# An antibody Fv against an XRE-family helix-turn-helix domain

The target is the XRE-family helix-turn-helix domain of a DNA-binding transcriptional regulator from Clostridiaceae.

Target sequence: MTIVAKNENLRAARLRSGMSIRMLSKTAGLSTATVSKIENKKSMPNPSTAKKICEALNSDFDNLFEITESGKGV

Starting Fv: VH: DVQLVESGGGLVQPGGSRKLSCAASGFTFSSYDMHWVRQAPEKGLEWVAYINKIGNIAYYADTVKGRFTISRDNPKNTLFLQMTSLRSEDTAMYYCAREYYSREYDTFYMDVWGAGTTVTVSS VL: DIQLTQSPASLAVSLGQRVTISCRASESLSLDGNNYLQWYQQKPGQPPKLLIYAASVLESGVPARFSGSGSGTDFSLNIHPVEEDDIAMYFCQQDDVLPYTFGGGTKLEIK

The predicted pose of the binder on its target:
């Protein structure tokens, strides 16, 4: 199973919080490249990374991410 | 004038504790994220800790994690660093620094620094 | 953690000469045309002072003889012409990700 971002929801949540990708990255304790790649579906987050983003945006996991049975990128 | 003034340094025995303070004036303290940065004698700069403007998010260097706690009292315009289990390696000048965000360049930088307070850990 | 390697560790030059200080990052500090690197000056007995942010933007009040350049993993601080007032340590620093990290510093002296 892998975690995949709901990229439209993630971007909307970030924008509604008034955050640039830089601001979200600092709040979540992640590099700017990590957040950019996840938001643009260029990388799949591990569970820790997804949790950090959810906490930074004060949003539930199911709003921002989904778990798939597919082993994409593994 | 924008100013940061550190205090609370001094001589401490290994294993001891010390709480540093940083008094802010001349700006709206509660609008700024803050850092502690230290410099051992004749050495470079080492980032120590970060706290966001609200005070609910903090990050630490691995060298101090579990021993140091950063906190702030926004009504009193004061930043703190609680240090415990002090080691000789913690001997340094400790600076507090204000972080600024440039929207134009999308970057964070430490634009205002205090003069520092010295902590010496020696038996 | 992102490591920053400065070179040289120290140098001595004559007044009026050009100085170039290098900072190399272990990972790219560039995204979408933005550079996440600062330069600080620290004169003897003083706290650090911001010189340059975003790799190339001078902080207010910094003389035009200071300049910054670079992208990706390679960045430079240039001083020309060097003046007596420039005797100091110089540090690069990245703001891409916490923990923020500094280069090891470069000591500038005048012959």
């Amino acid at each position: 199973m892998t975690i995949v971002a709901k990229n439209e929801n993630l971007r909307a949540a970030r924008l509604r919080s008034g955050m640039s990708i830089r601001m979200l990255s600092k709040t979540a304790g992640l590099s700017t490249a990590t957040v950019s790649k996840i938001e643009n579906k260029k990388s799949m987050p591990n569970p820790s990374t997804a949790k950090k983003i959810c906490e930074a945006l004060n949003s539930d996991f199911d709003n921002l991410f989904e778990i798939t049975e597919s082993g994409k990128g593994v | 004038d924008v100013q940061l003034v550190e205090s609370g340094g001094g001589l401490v025995q290994p294993g001891g504790s010390r709480k540093l303070s940083c008094a802010a004036s001349g700006f709206t303290f509660s609008s700024y994220d803050m850092h502690w940065v230290r410099q051992a004698p004749e050495k470079g700069l080492e980032w120590v800790a970060y706290i966001n403007k609200i005070g609910n998010i903090a990050y630490y260097a691995d060298t101090v994690k579990g021993r140091f706690t950063i906190s702030r009292d926004n009504p009193k315009n004061t930043l703190f660093l609680q240090m415990t289990s002090l080691r000789s390696e913690d001997t340094a000048m400790y600076y507090c620094a204000r972080e600024y965000y440039s929207r134009e360049y999308d970057t964070f930088y430490m634009d205002v620094w205090g003069a520092g307070t010295t902590v010496t850990v020696s038996s | 953690d992102i490591q920053l390697t400065q070179s040289p560790a120290s140098l001595a030059v004559s007044l009026g000469q050009r100085v170039t200080i290098s900072c190399r990052a272990s990972e790219s500090l560039s995204l979408d045309g933005n550079n996440y690197l600062q330069w600080y000056q620290q004169k003897p007995g003083q706290p650090p002072k911001l010189l340059i942010y975003a790799a190339s933007v001078l902080e207010s009040g910094v003389p035009a003889r200071f300049s910054g350049s670079g992208s990706g993993t390679d960045f430079s601080l240039n001083i020309h012409p060097v003046e007596e007032d420039d005797i100091a340590m110089y540090f690069c620093q990245q703001d891409d990700v916490l923990p923020y990290t500094f280069g090891g510093g470069t000591k500038l002296e005048i012959k």

The site runs from S20 to T32 and includes two positively charged residues, R22 and K26. Binder residues always carry VH or VL, numbered sequentially along each chain; unlabelled residues are the target's. Each round is compared with the baseline, the best design so far. All structures and outcomes come from computational prediction, without experimental testing.

## The surface around R22, M23 and K26

Q: VH F108 rests against R22, M23 and K26, while VL D96 hydrogen-bonds to R22 and T32. Are VH F108L and VL D96I together a help, a hindrance or neither?

A: A large predicted hindrance. No reliable complex emerges. Leucine offers less surface and isoleucine cannot make side-chain hydrogen bonds, so either could be responsible.

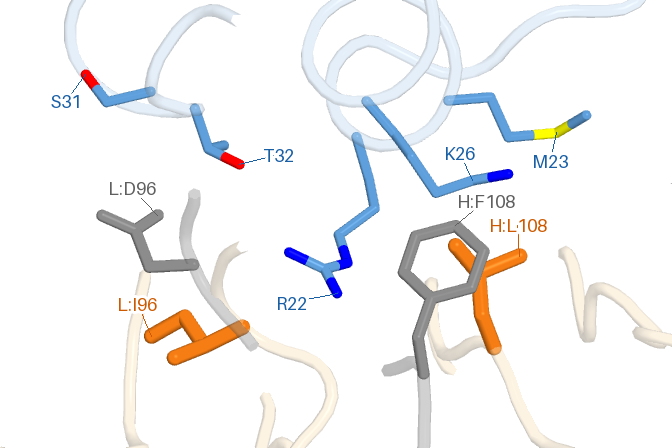
VH F108L and VL D96I near R22, M23, K26, S31 and T32, with old side chains gray, new ones orange and target residues blue. Only one of the repeated predictions is pictured each time, with dashes for its possible hydrogen bonds; the description keeps to bonds found in a majority of the models.

Q: VH Y50 lies against K26, and VL Y36 against R22 and T32. Say we combine VH Y50F, VH F108L and VL Y36E: gain, loss or no real change?

A: A heavy predicted loss, with the binding geometry uncertain. Removing two aromatic rings beside R22 may cost more than an added negative charge repays.

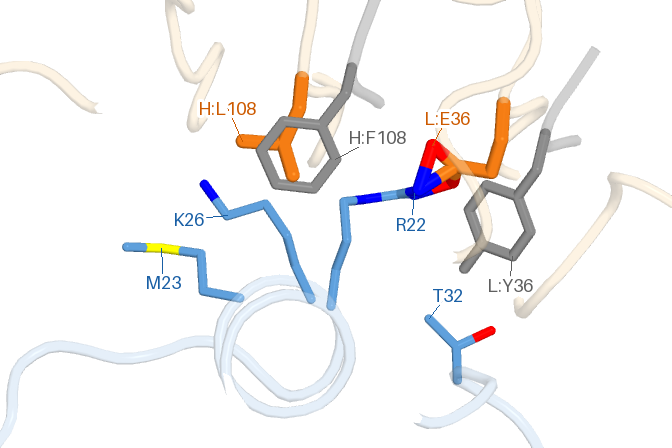
VH F108L and VL Y36E with R22, M23, K26 and T32.

Q: VH Y59 hydrogen-bonds to the T27 and G29 backbone, and VL Y100 grazes K26. Do VH Y59G, VH F108W and VL Y100D make the binder stickier?

A: No, far less sticky in the prediction, which settles on no dependable pose. Glycine forfeits the tyrosine's bonds, and tryptophan may crowd the centre.

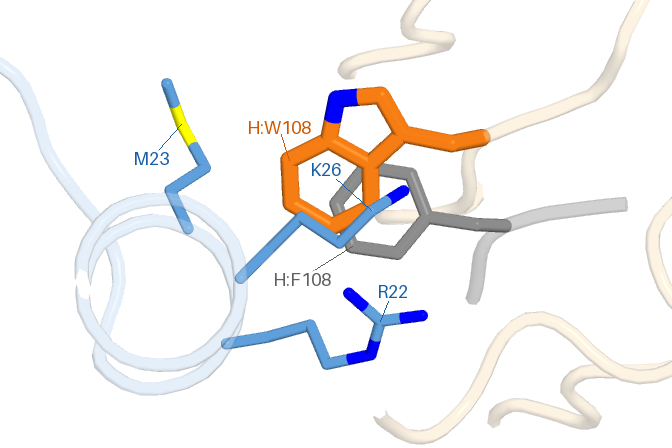
VH F108W with R22, M23 and K26.

Q: VH E99 forms a salt bridge with K26, and VL L31 touches T32. What's the verdict on VH Y59Q, VH E99D and VL L31S?

A: Unfavorable: much weaker predicted binding, without a trustworthy pose. All three side chains shrink, perhaps loosening the fit, but none can be singled out.

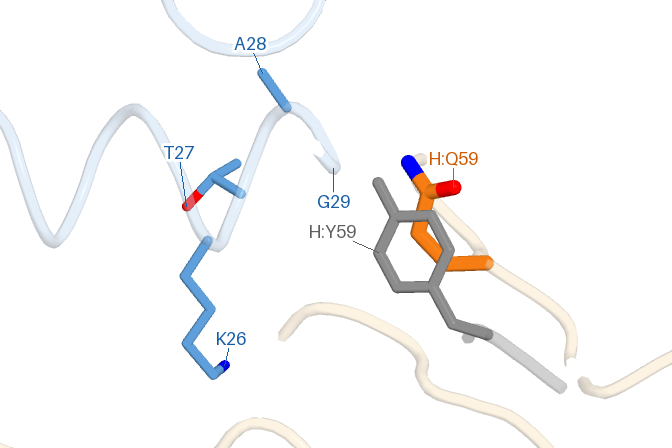
VH Y59Q with K26, T27, A28 and G29.

## The CDR loops flanking R22 and K26

Q: VH D106 lies against R22 and bonds to it through its own backbone, while VL L98 brushes K26. Are VH D106N and VL L98Y likely to reinforce the interaction?

A: No, likely to undermine it badly. The model cannot place the binder with confidence, leaving the cause unclear.

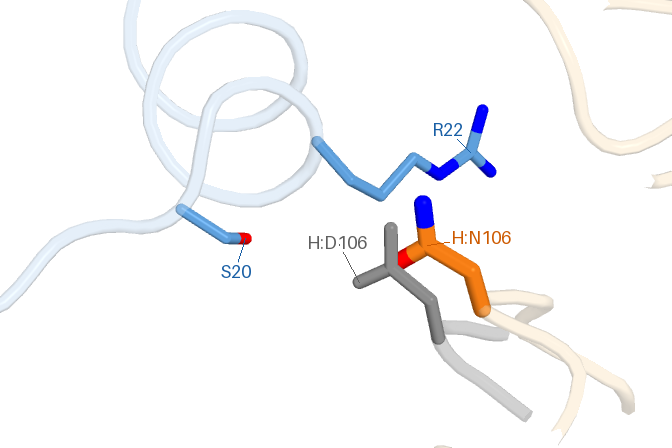
VH D106N with S20 and R22.

Q: VH A58 has no consistent target contact, VL Y36 meets R22 and T32, and VL L98 skims K26. Which binds more tightly, the baseline or a variant with VH A58K, VL Y36F and VL L98F?

A: The variant, by a wide predicted margin, and all three mutations enter the baseline. VL F36 keeps the same neighbours, VL F98 now presses against K26, and VH K58 makes no lasting contact. A ring covering the lysine's hydrocarbon stem is a plausible gain. Tyrosine there fared poorly in the previous round, perhaps because of its hydroxyl or the accompanying mutation.

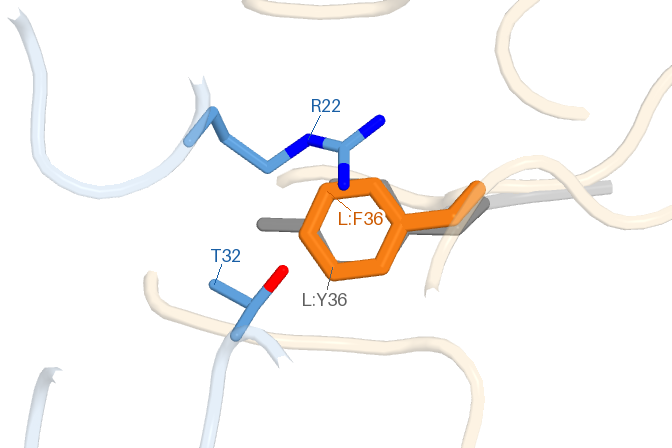
VL Y36F with R22 and T32.

Q: VH Y101 hydrogen-bonds to S20 and touches M23. VL D96 now salt-bridges R22 and hydrogen-bonds to T32. Do VH Y101Q, VH F108L and VL D96G help, hinder or neither?

A: They are predicted to hinder greatly, leaving no credible pose. Losing two rings and a charge partner probably strips away too much of the interface.

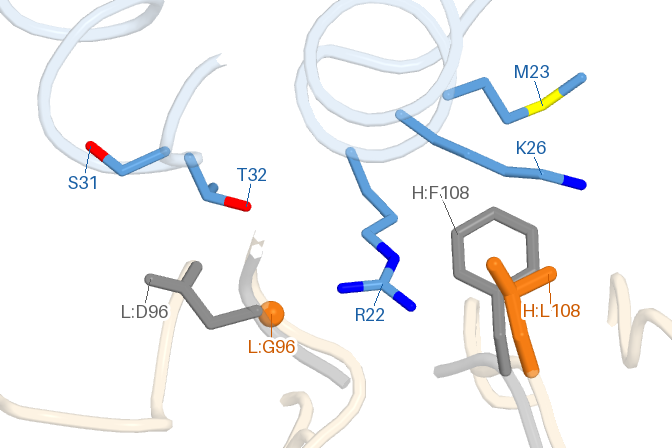
VL D96G and VH F108L with R22, M23, K26, S31 and T32.

Q: VH E99 pairs with K26, VH D106 lies along R22, and VL N34 has no regular contact. Say we introduce VH E99D, VH D106Q and VL N34D: gain, loss or no change?

A: A predicted gain, and all three join the baseline. VH D99 keeps the salt bridge, VH Q106 keeps the backbone bond and packing, and VL D34 still has no regular partner, so contacts do not explain the improvement. VH E99D also appeared in round four, showing that a poor combination need not condemn each member.

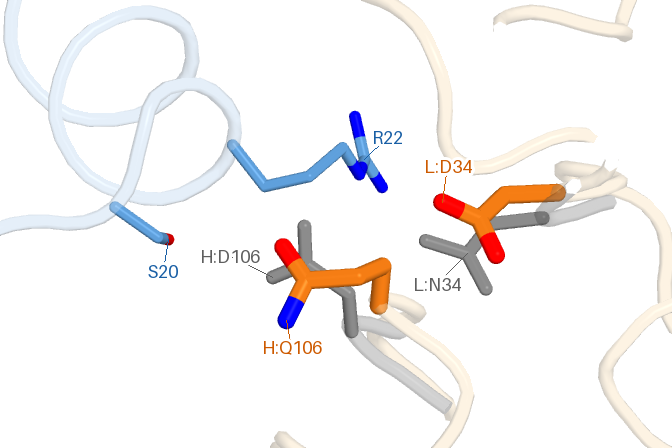
VH D106Q and VL N34D with S20 and R22.

Q: VH D99 salt-bridges K26, and VH F108 spans R22, M23 and K26. Do VH D99N and VH F108Y make the binder stickier?

A: No, much less sticky, as modelled. VH N99 offers K26 only a hydrogen bond, and VH Y108 loses M23. VL D96 gains a backbone bond to R22 but loses S31, while VL V97 loses L30. The missing charge pair and altered packing probably both matter.

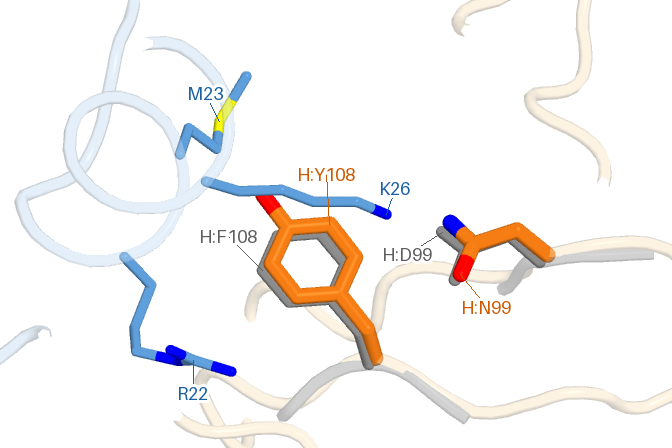
VH F108Y and VH D99N with R22, M23 and K26.

Q: VH R103 grazes G18, S20 and M23, VH Q106 adjoins R22, and VL F98 covers K26. What's the verdict on VH R103S, VH Q106E and VL F98L?

A: Unfavorable: far weaker predicted binding. VH E106 keeps its predecessor's contacts, but VH S103 and VL L98 no longer reliably reach the target. This supports a role for the ring beside K26 without isolating it.

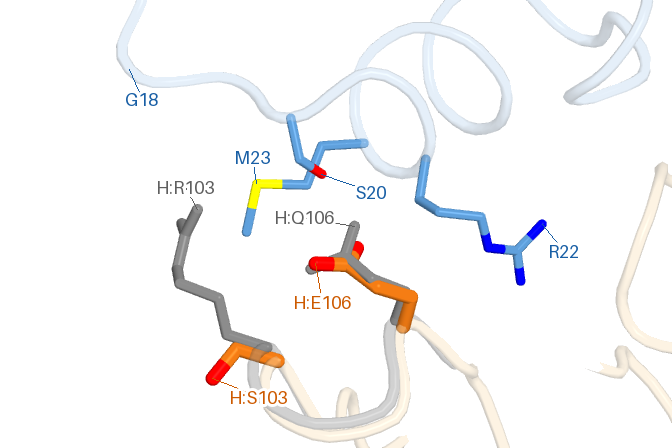
VH Q106E and VH R103S with G18, S20, R22 and M23.

## The rim from T27 to T32

Q: VH Y50 flanks K26, VH R103 brushes the S20 region, and VL D96 engages R22, S31 and T32. Are VH Y50H, VH R103S and VL D96P likely to reinforce binding?

A: No, likely to weaken it severely, and the pose is unresolved. Proline cannot form the salt bridge and may also distort CDR-L3.

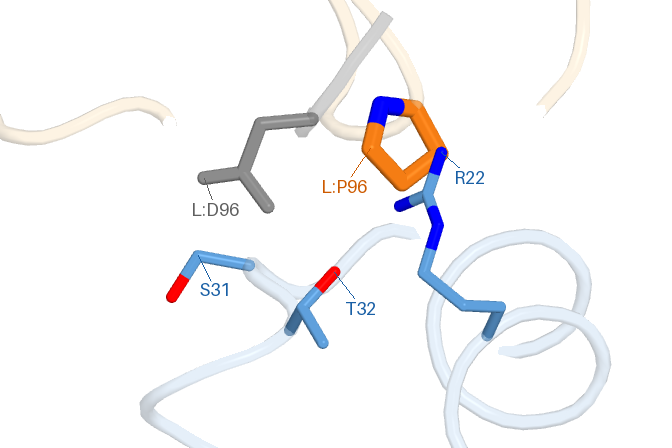
VL D96P with R22, S31 and T32, the variant laid onto the earlier design's pose.

Q: VH Y59 now bonds to the backbone of T27, A28 and G29. VH Q106 contacts R22, which VL D95 salt-bridges. Which binds more tightly, the baseline or a variant with VH Y59R, VH Q106A and VL D95Y?

A: The baseline, by far, in the prediction. The variant finds no convincing pose. Adding a positive charge while removing a negative one probably suits this basic site poorly.

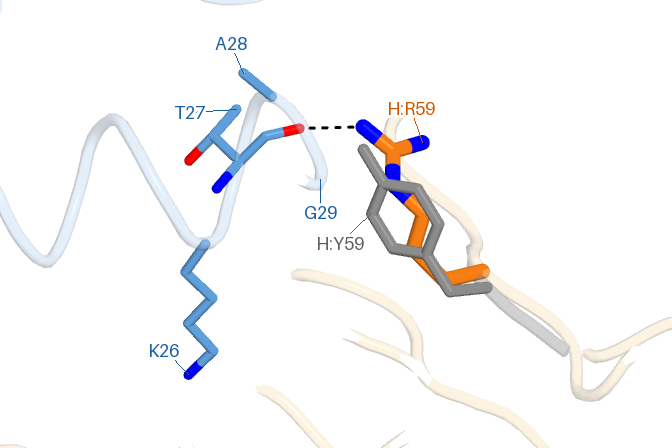
VH Y59R with K26, T27, A28 and G29.

Q: VH I57 sits against T27, VH T107 skims R22, and VH F108 occupies the centre. Are VH I57M, VH T107P and VH F108W a help, a hindrance or neither?

A: A major predicted hindrance, with placement uncertain. Proline next to a bulkier ring may reshape CDR-H3.

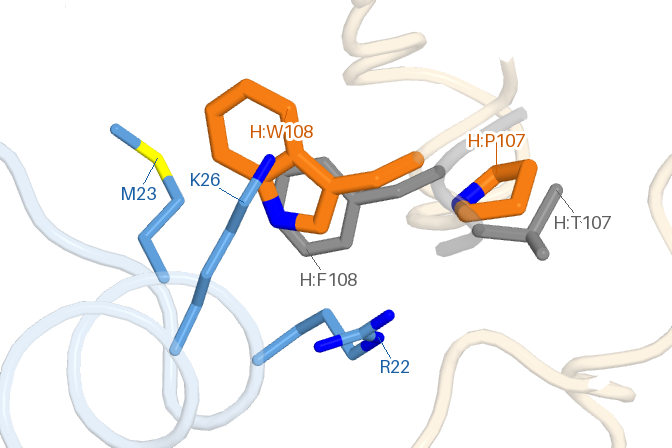
VH F108W and VH T107P with R22, M23 and K26.

## CDR-H3 and CDR-L3 at the centre

Q: VH M110 has no persistent target contact, and VL Y100 only brushes K26. Say we make VH M110F and VL Y100W: gain, loss or no change?

A: A predicted gain, and both are carried forward. VL W100 now lies against K26, plausibly because its larger ring reaches further. VH F110 still lacks target contact, though it could help indirectly.

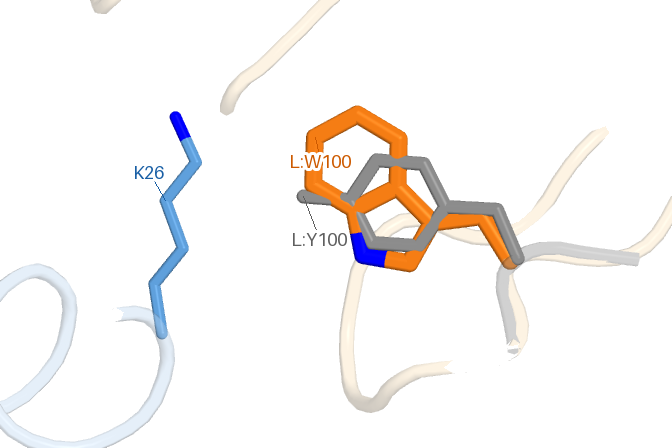
VL Y100W with K26.

Q: VH F108 touches R22, M23 and K26, VL L31 touches T32, and VL F98 covers K26. Do VH F108W, VL L31D and VL F98L make the binder stickier?

A: No, far less sticky by prediction. VL D31 still meets T32, but VH W108 loses R22 and VL L98 scarcely reaches K26. VH Y101 also loses its S20 bond and VH Q106 its packing against R22, suggesting that CDR-H3 has shifted.

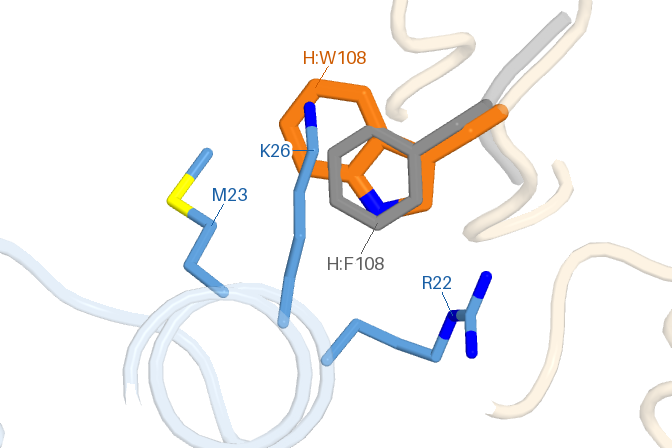
VH F108W with R22, M23 and K26.

Q: VH R103 lightly touches G18, S20 and M23, while VH Q106 and VH F108 both meet R22. What's the verdict on VH R103K, VH Q106V and VH F108L?

A: Unfavorable: much weaker predicted binding and no reliable complex. The smaller side chains may leave R22 poorly enclosed.

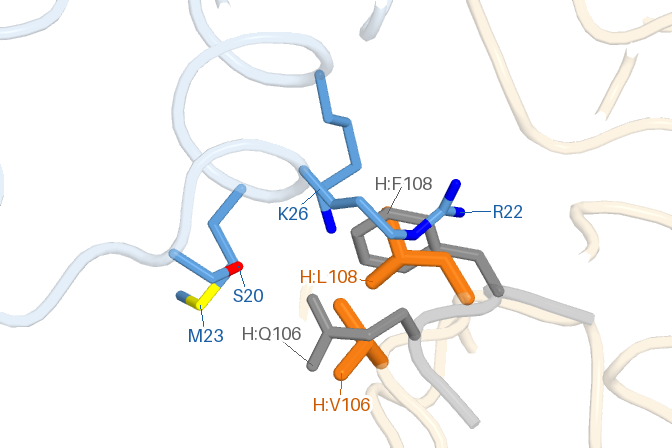
VH F108L and VH Q106V with S20, R22, M23 and K26.

## The whole interface

The best design comes from round fourteen. It has a confidently modelled interface and is predicted to bind far better than the start. It carries VH A58K, VH E99D, VH D106Q, VH M110F, VL N34D, VL Y36F, VL L98F and VL Y100W.

Final Fv: VH: DVQLVESGGGLVQPGGSRKLSCAASGFTFSSYDMHWVRQAPEKGLEWVAYINKIGNIKYYADTVKGRFTISRDNPKNTLFLQMTSLRSEDTAMYYCARDYYSREYQTFYFDVWGAGTTVTVSS VL: DIQLTQSPASLAVSLGQRVTISCRASESLSLDGDNFLQWYQQKPGQPPKLLIYAASVLESGVPARFSGSGSGTDFSLNIHPVEEDDIAMYFCQQDDVFPWTFGGGTKLEIK

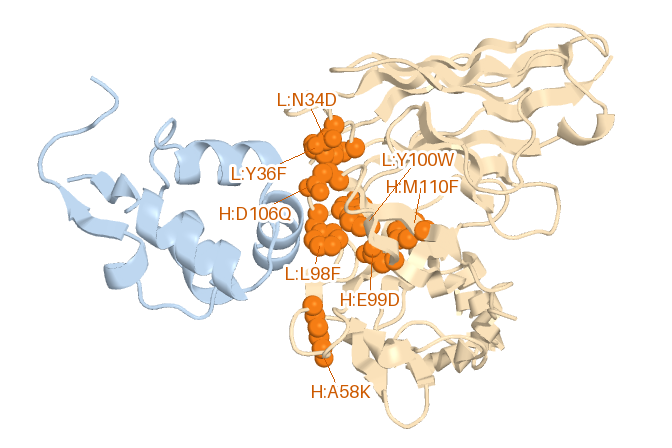
The final complex, with the target pale blue, the binder pale orange and side chains that differ from the start as orange spheres.

The predictions favor surrounding both R22 and K26 with acids for their charged tips and aromatic rings for their stems. K26 pairs with VH D33 and VH D99, enclosed by VH Y50, VL F98 and VL W100. R22 pairs with VL D95 and VL D96, flanked by VL F36, VH Y101 and VH Q106. VH F108 spans both residues and M23.

At the edges, the favored design keeps tyrosines for hydrogen bonding: VH Y101 to S20, and VH Y59 to the T27–G29 backbone. Aliphatic VH I57, VL V97 and VL L31 supply packing from T27 to T32.

The predictions argue against neutralizing those acids, shrinking the rings beside K26, or replacing VH Y59 or VH F108. Leucine, tyrosine and tryptophan in place of VH F108 all appear only in much poorer variants. Since no mutation is tested alone, these preferences remain inferences from combinations.